A tryptophan, with two more aromatic residues beside it in the sequence, marked the binding site on RNA polymerase subunit sigma-70 from Eubacteriales. The binder was a helical miniprotein of 67 residues. All structures and binding effects described here were model predictions, and experiments might show otherwise.

Target sequence: MEDGKIIAMFFERNESALKAVSQKYGGLCYTVSDNILHNAEDSKECVNDTMLKAWNTIPPQKPKSLSAYLAKIARNLALDKYRFYHRKKRSCFTEILEEAEEIFISEDSVEQEAYRKEIVNAINKFLGKLSDKKRRIFLGRYWFCESVSDLAKKYKSSENAVSVTLSRTRRELKDYLRKEGFDIG

Starting binder: MSDEEIKKFIDENAEAFKSGDIDAMKKFIDEFKEKFPDVDYDKFWKLLSKSEAGINFILMFLKRIFR

Structure prediction before any mutation:
Amino acid sequence: MEDGKIIAMFFERNESALKAVSQKYGGLCYTVSDNILHNAEDSKECVNDTMLKAWNTIPPQKPKSLSAYLAKIARNLALDKYRFYHRKKRSCFTEILEEAEEIFISEDSVEQEAYRKEIVNAINKFLGKLSDKKRRIFLGRYWFCESVSDLAKKYKSSENAVSVTLSRTRRELKDYLRKEGFDIG
Amino acid sequence: MSDEEIKKFIDENAEAFKSGDIDAMKKFIDEFKEKFPDVDYDKFWKLLSKSEAGINFILMFLKRIFR
């Protein structure tokens, strides 16, 4: 099947285009992916994701070379998966420690028995104001060592959305604790 | 799985939480996930908040959140 016809089928939202493009360009996308990943199952996954990405971007994209367009998508997805594997080799604590901030300037205040309980009670009140989804993402990340990727899968969100939620919630908690009178830096 | 079993597990790790030993805290999290795979985060947090050992655990991690 000619590339022009495959692209026309994409514009018509004809799902038969997915079979046609996979039959014609699946081998190319696999080779591009495998050159980066060197793993058959990961490369097959990348090919499938490439075809879905093309389906979701054509239209409005109208590539002059369908093979070049698909190869670029496959390469970018394979590189993303490769970078994910490098992150996953590190422990969850190491990842959290690299993100950690030096936030407690007055450790004497934290060591006081009643003051420590008051901070935890304030955190509990703050967490109670969050939606169930936001609260579980925040707890999972910072006290259960879940990765952003795993949280995104678990709560059916993008990694970017999870990262934004975590960043905003961190700032909100810091502001809340300072407003409540706690010295947290 | 009972709240008392979870609380006992938390209390058995109390000295690790006071010392701030990062390796001990990593072991605690891994062991907890293995022992209590069905306990959700809200329940675990609630139990932590009610024990002295759990308060130490919460506060040791809190330093890592803020910048």

The tryptophan was target W143, flanked by Y142 and F144. Binder helix 3 lay against target L127, L139 and F144, while helix 4 ran past R116, V120 and W143 to end near L173 and I184. Each design introduced substitutions into the parent, the best binder up to that point, and was compared with it.

Consider first I29S, D42E, W45I and R67Y, which were predicted to worsen binding greatly. No reliable bound structure emerged. In the parent, W45 had covered target I123, L127, L139 and W143, and isoleucine was probably too small to replace it. Serine also removed a nonpolar side chain from target F93, so the cause could not be narrowed to one position.

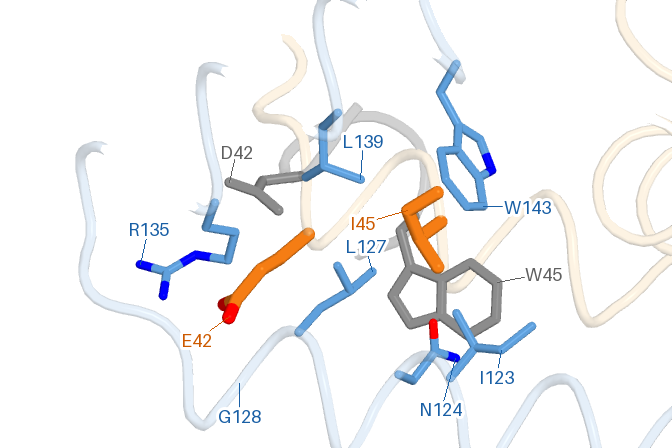
W45I and D42E near target I123, L127, R135 and L139, with old side chains gray, new ones orange and target residues blue. Here and below, any dashes link polar atoms that lie close in one sampled model; the text counts only contacts that most of the models share.

For I29E, F44T, N56D and F66S, the computed call was much worse, again without a dependable complex. Binder F44 had rested on target F144, and F66 on a largely nonpolar patch that included L173, L177 and I184. Small hydroxyl-bearing side chains would cover these surfaces poorly, although the two new acids may also have contributed.

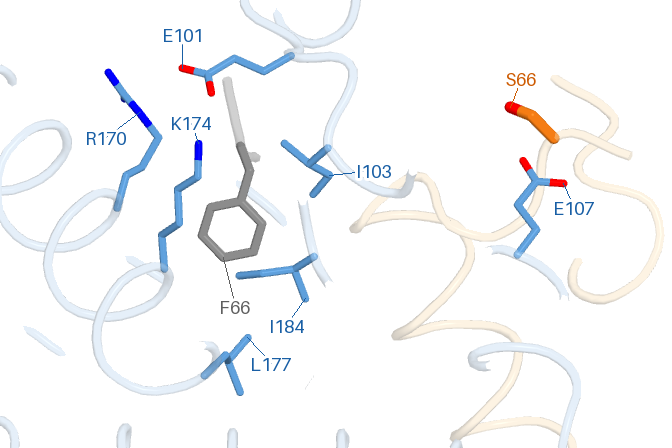
F66S, laid onto the parent's pose, near target K174, L177 and I184.

When the binder took on I29F, W45Y, I58M and F66N, its predicted engagement was impaired. The pose moved, and binder F29 met target W143. Y45 retained target L127 and L139 but lost I123 and W143, while M58 lacked the backbone hydrogen bond that I58 had made to W143. N66 bonded to the backbone of target I184 but left L173 and L177, plausibly a poor exchange for nonpolar burial.

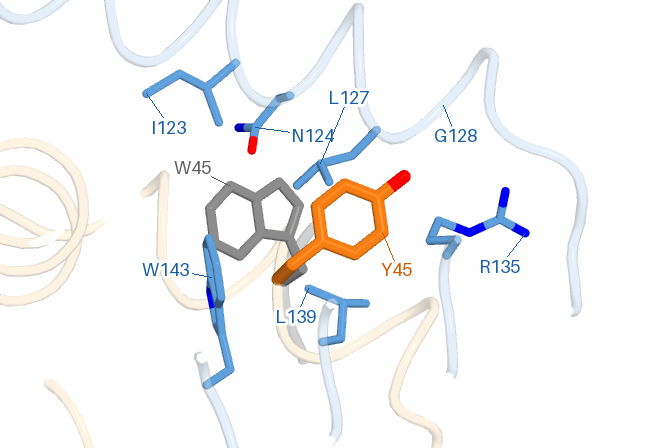
W45Y among target I123, N124, L127, L139 and W143.

Binding was next evaluated for F44S, F57G, L59D and I65H, which hurt it severely in the model. The binder could not be placed with confidence. F44 and F57 had contacted target F144 and W143, L59 had reached I119 and V120, and I65 had lain against Y142 and W143. Much of that hydrophobic surface was removed at once, and glycine may also have destabilized helix 4.

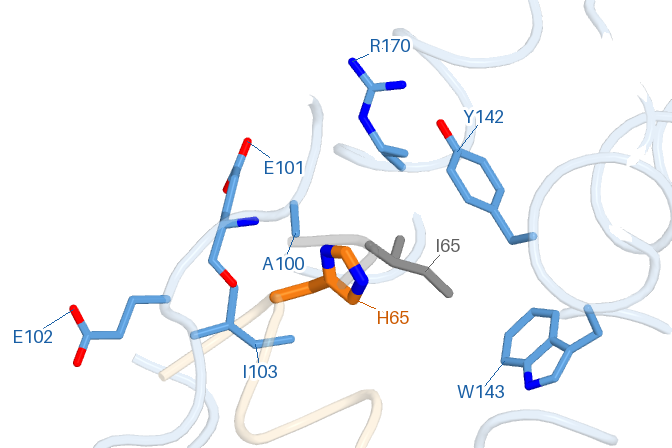
I65H, laid onto the parent's pose, near target Y142, W143 and R170.

The binder with K33Q, F57Y, L59Q and R67S was predicted to underperform the parent. Glutamine at 33 gave up both a salt bridge to target E146 and a hydrogen bond to the backbone of F144. In the altered pose, binder Q59 still touched target R116 but no longer I119 or V120. Y57 replaced ring packing on target W143 with a hydrogen bond to its backbone, which apparently did not offset the losses.

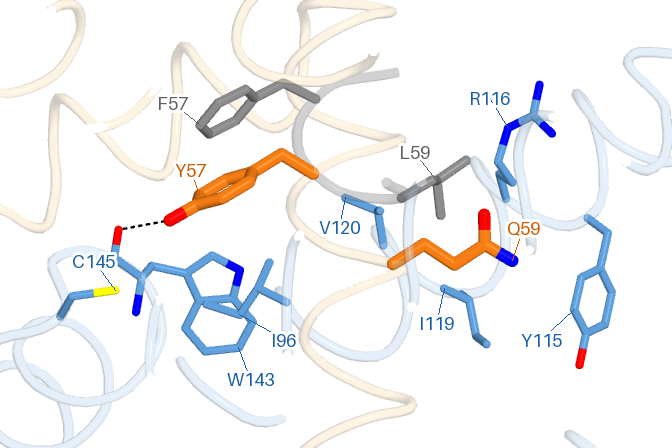
L59Q and F57Y near target R116, I119, V120 and W143.

It was K26Q with F57D that came next, and the result was a far looser binder in prediction, with no trustworthy pose. Binder K26 had lain against target F93, and F57 against W143. Aspartate was the likelier cause, since it put a charge where two aromatic rings had met, but neither substitution was tested alone.

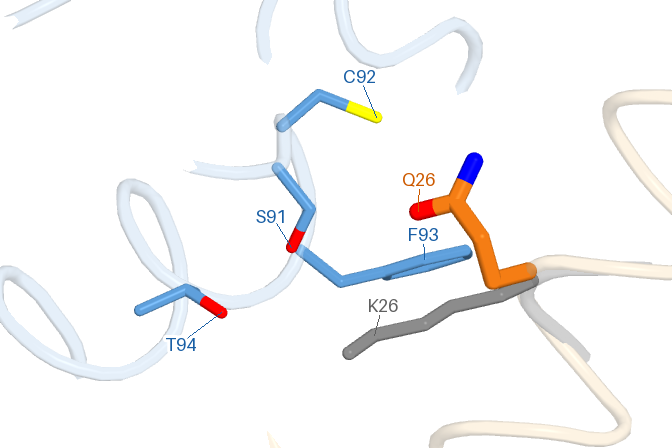
K26Q, laid onto the parent's pose, near target C92 and F93.

Consider D42E, F61Y and F66L, which worsened modelled binding. The longer E42 kept the salt bridges to target R135 and R136 but approached the like charge of target D132. Y61 exchanged target F93 for Y142 while staying on W143, and L66 held only L173 and K174 of the patch that phenylalanine had covered. Binder I65 also lost target R170. The individual costs could not be separated.

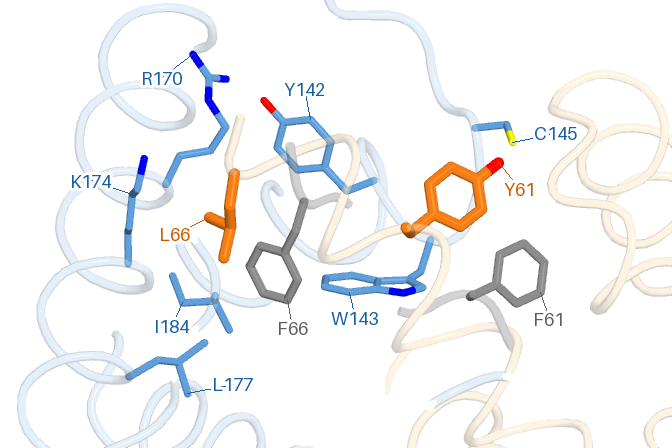
F66L and F61Y near target Y142, W143, K174, L177 and I184.

For E52D and L62Q, the predicted call was little difference, and the parent was retained. Shortening the acid at 52 withdrew it from the like-charged target E113. Binder L62 had only grazed the target, whereas Q62 hydrogen-bonded to the backbone of target I105. As the binder repositioned, however, W45 lost target I123 and W143, so gains and losses may have cancelled.

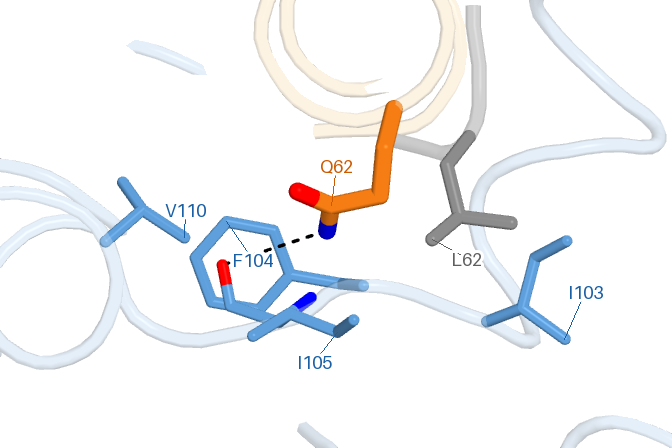
L62Q near target I103, F104 and I105, with the old binder laid onto the new pose.

With I29M, Y41K and L62R, the binder's expected engagement was badly impaired, and no credible complex formed in the model. Binder Y41 had packed against target L139, G140 and F144 and hydrogen-bonded to E146. Lysine might have paired with that glutamate, but it would also have brought positive charge near target R136. Arginine at 62 added a bulky charged group near target I119 and I123, another plausible penalty.

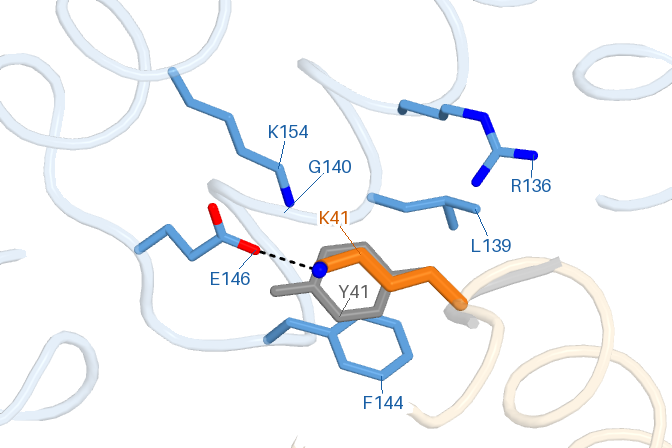
Y41K near target R136, L139, F144 and E146.

Binding was evaluated for Y41N and W45F, which helped it in the prediction. N41 kept the hydrogen bond to target E146 and the contact with F144, despite leaving L139 and G140. F45 gave up the hydrogen bond to target N124 but still packed against I123, L127, L139 and W143. A plain aromatic ring thus seemed sufficient for this hydrophobic surface, although the gain belonged to the pair. This design became the parent.

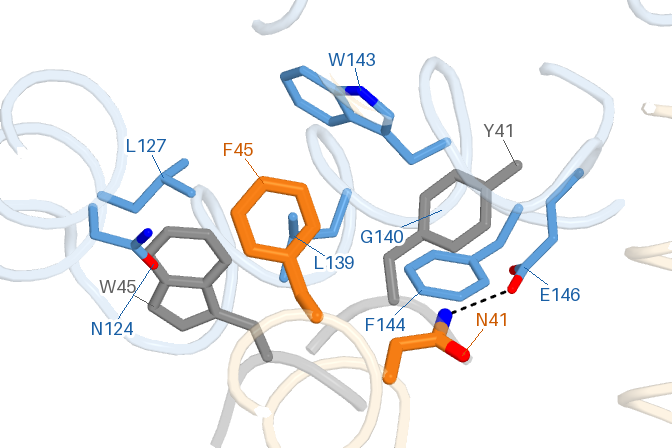
W45F and Y41N near target L127, L139, W143, F144 and E146.

The binder with K33Y, N41D, F44D and R64T fell far below its new parent in predicted binding, and its pose was unresolved. Binder N41 had hydrogen-bonded to target E146, a partner that aspartate would tend to repel. F44D placed another acid against target F144, while K33Y removed the lysine that had bonded to that residue's backbone. Together they probably made this loop an unfavorable neighbor.

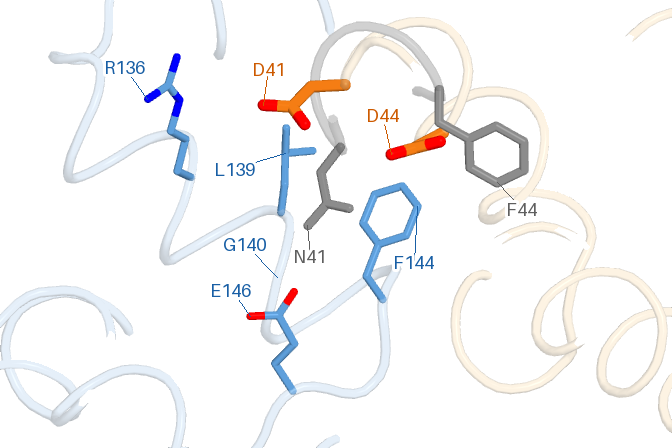
N41D and F44D, laid onto the parent's pose, near target R136, F144 and E146.

It was F32L, F61K and L62A that were examined next, and the product was a tighter predicted binder. L32 made no lasting target contact, K61 kept target W143 but left F93, and A62 left I105 to brush I123 and W143. The pose shifted, bringing binder K33 and L48 against target F144. Reduced bulk may have allowed better seating, with the methylene groups of lysine still covering the tryptophan. All three substitutions were carried forward.

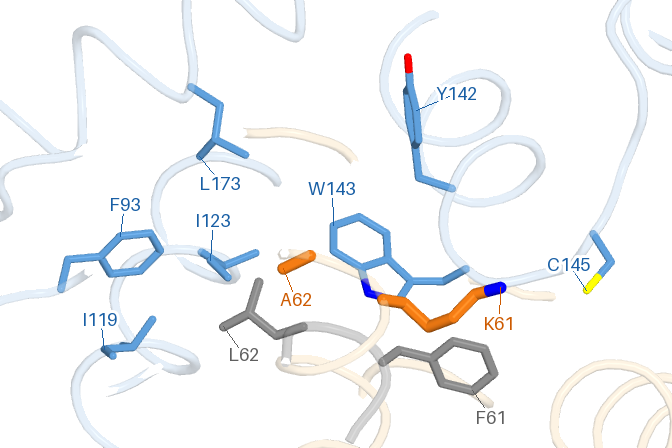
F61K and L62A near target F93, I123, Y142 and W143.

Consider E52K and I58R, which sharply worsened predicted binding and left the binder without a convincing position. In this parent, E52 formed a salt bridge with target R116 despite lying near E113, and lysine would have turned that attraction into repulsion. Binder I58 had fitted against target V120 and W143, where a long, charged arginine was probably hard to accommodate.

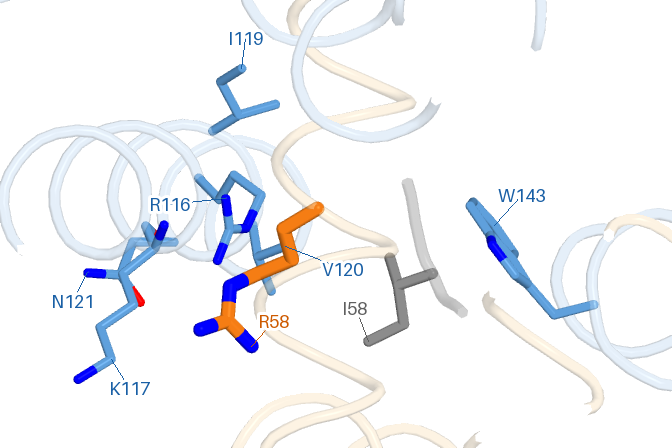
I58R, laid onto the parent's pose, near target R116, V120 and W143.

For E15D, I29V and F66L, the computed call was about the same, so the parent stood. Binder position 15 had no steady target contact with either acid. Position 29 by now faced target F144 and C145, and valine preserved both contacts. In a shifted pose, L66 kept target L173, K174 and I184 but lost F93 and L177, suggesting that a ring was dispensable there.

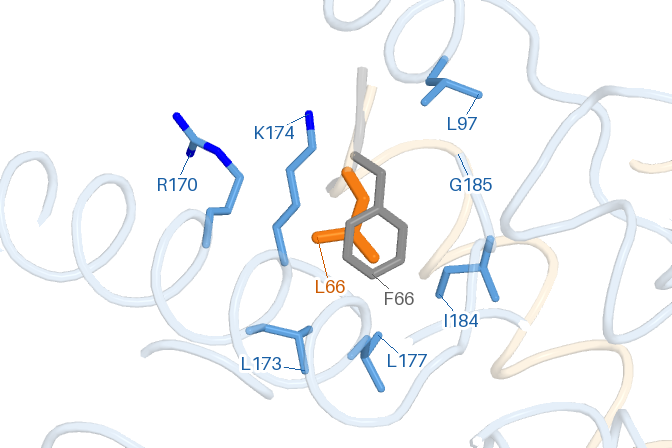
F66L near target L173, K174, L177 and I184.

When the binder took on I29V, I55Q, I65A and F66L, its predicted engagement was enhanced. V29 again held target F144 and C145, and Q55 kept K117 and V120 while releasing R116. A65 gave up much of isoleucine's packing but retained target Y142 and gained a hydrogen bond from its own backbone to R170. As the pose adjusted, binder L66 reached target R170 and K63 reached I184.

Because I29V and F66L had brought no clear gain in the preceding design, I55Q, I65A or their interplay with those two probably mattered. Alanine may have let the end of helix 4 settle closer to the target. This design became the parent.

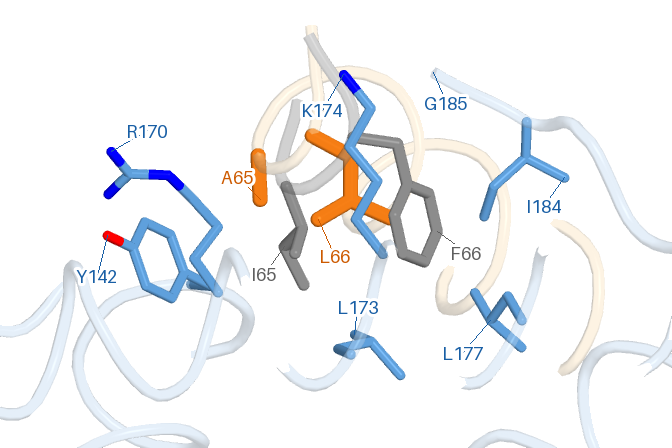
F66L and I65A near target Y142, R170, L173 and I184, with the old binder laid onto the new pose.

Binding was evaluated for K7R, E15D and L59I, which neither helped nor hurt appreciably in the model. Binder positions 7 and 15 made no stable contact with the target. I59 kept target R116 and I119 and exchanged I184 for V120, while binder N56 lost its hydrogen bond to R116. Either branched nonpolar residue apparently suited position 59, and the parent was kept.

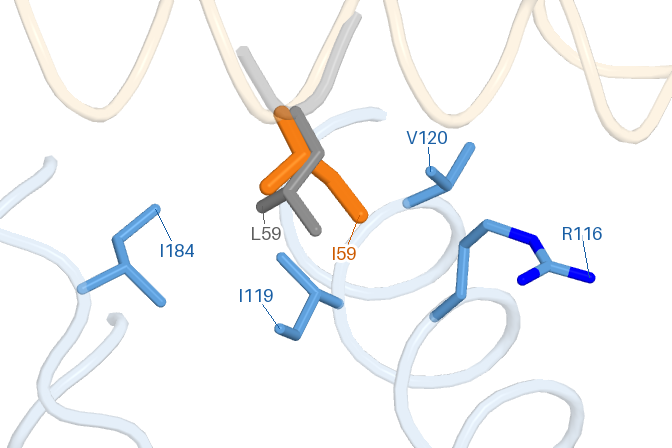
L59I near target R116, I119, V120 and I184.

The best design overall therefore combined I29V, F32L, Y41N, W45F, I55Q, F61K, L62A, I65A and F66L. Its interface was modelled with confidence, and its predicted binding was far better than that of the starting binder.

Final binder: MSDEEIKKFIDENAEAFKSGDIDAMKKFVDELKEKFPDVDNDKFFKLLSKSEAGQNFILMKAKRALR

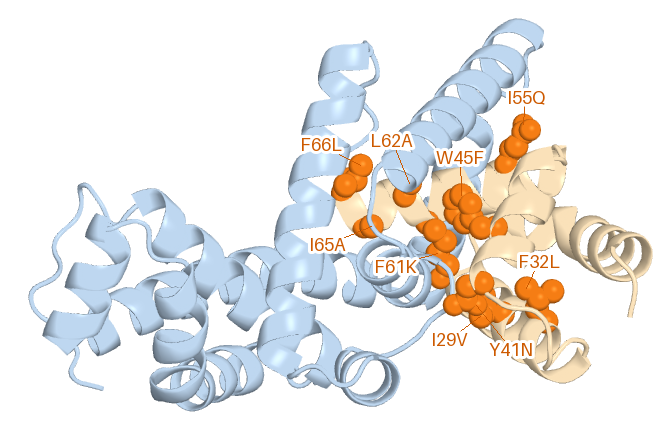
The final complex, with the target pale blue, the binder pale orange and side chains that differ from the start as orange spheres.

The predictions favored a hydrophobic core around target W143 and F144. On the binder, this meant phenylalanines at 44, 45 and 57, isoleucine at 58, and leucine or isoleucine at 59. Valine or isoleucine served at 29, and leucine sufficed at 66 against target L173 and I184. Around this core, binder K33 and N41 paired with target E146, D42 with R135 and R136, S49 with N124, and N56 with R116.

The favored designs also had less bulk along helix 4, with alanines at 62 and 65, and accommodated lysine at 61 and glutamine at 55. Since substitutions came in groups, these preferences were inferences. The predictions disfavored designs with small polar or charged residues at 44 and 57 through 59, polar residues at 66, a charge at 41 or arginine at 62. Above all, they favored keeping the target's aromatic residues covered by nonpolar side chains, with matched polar partners around the rim.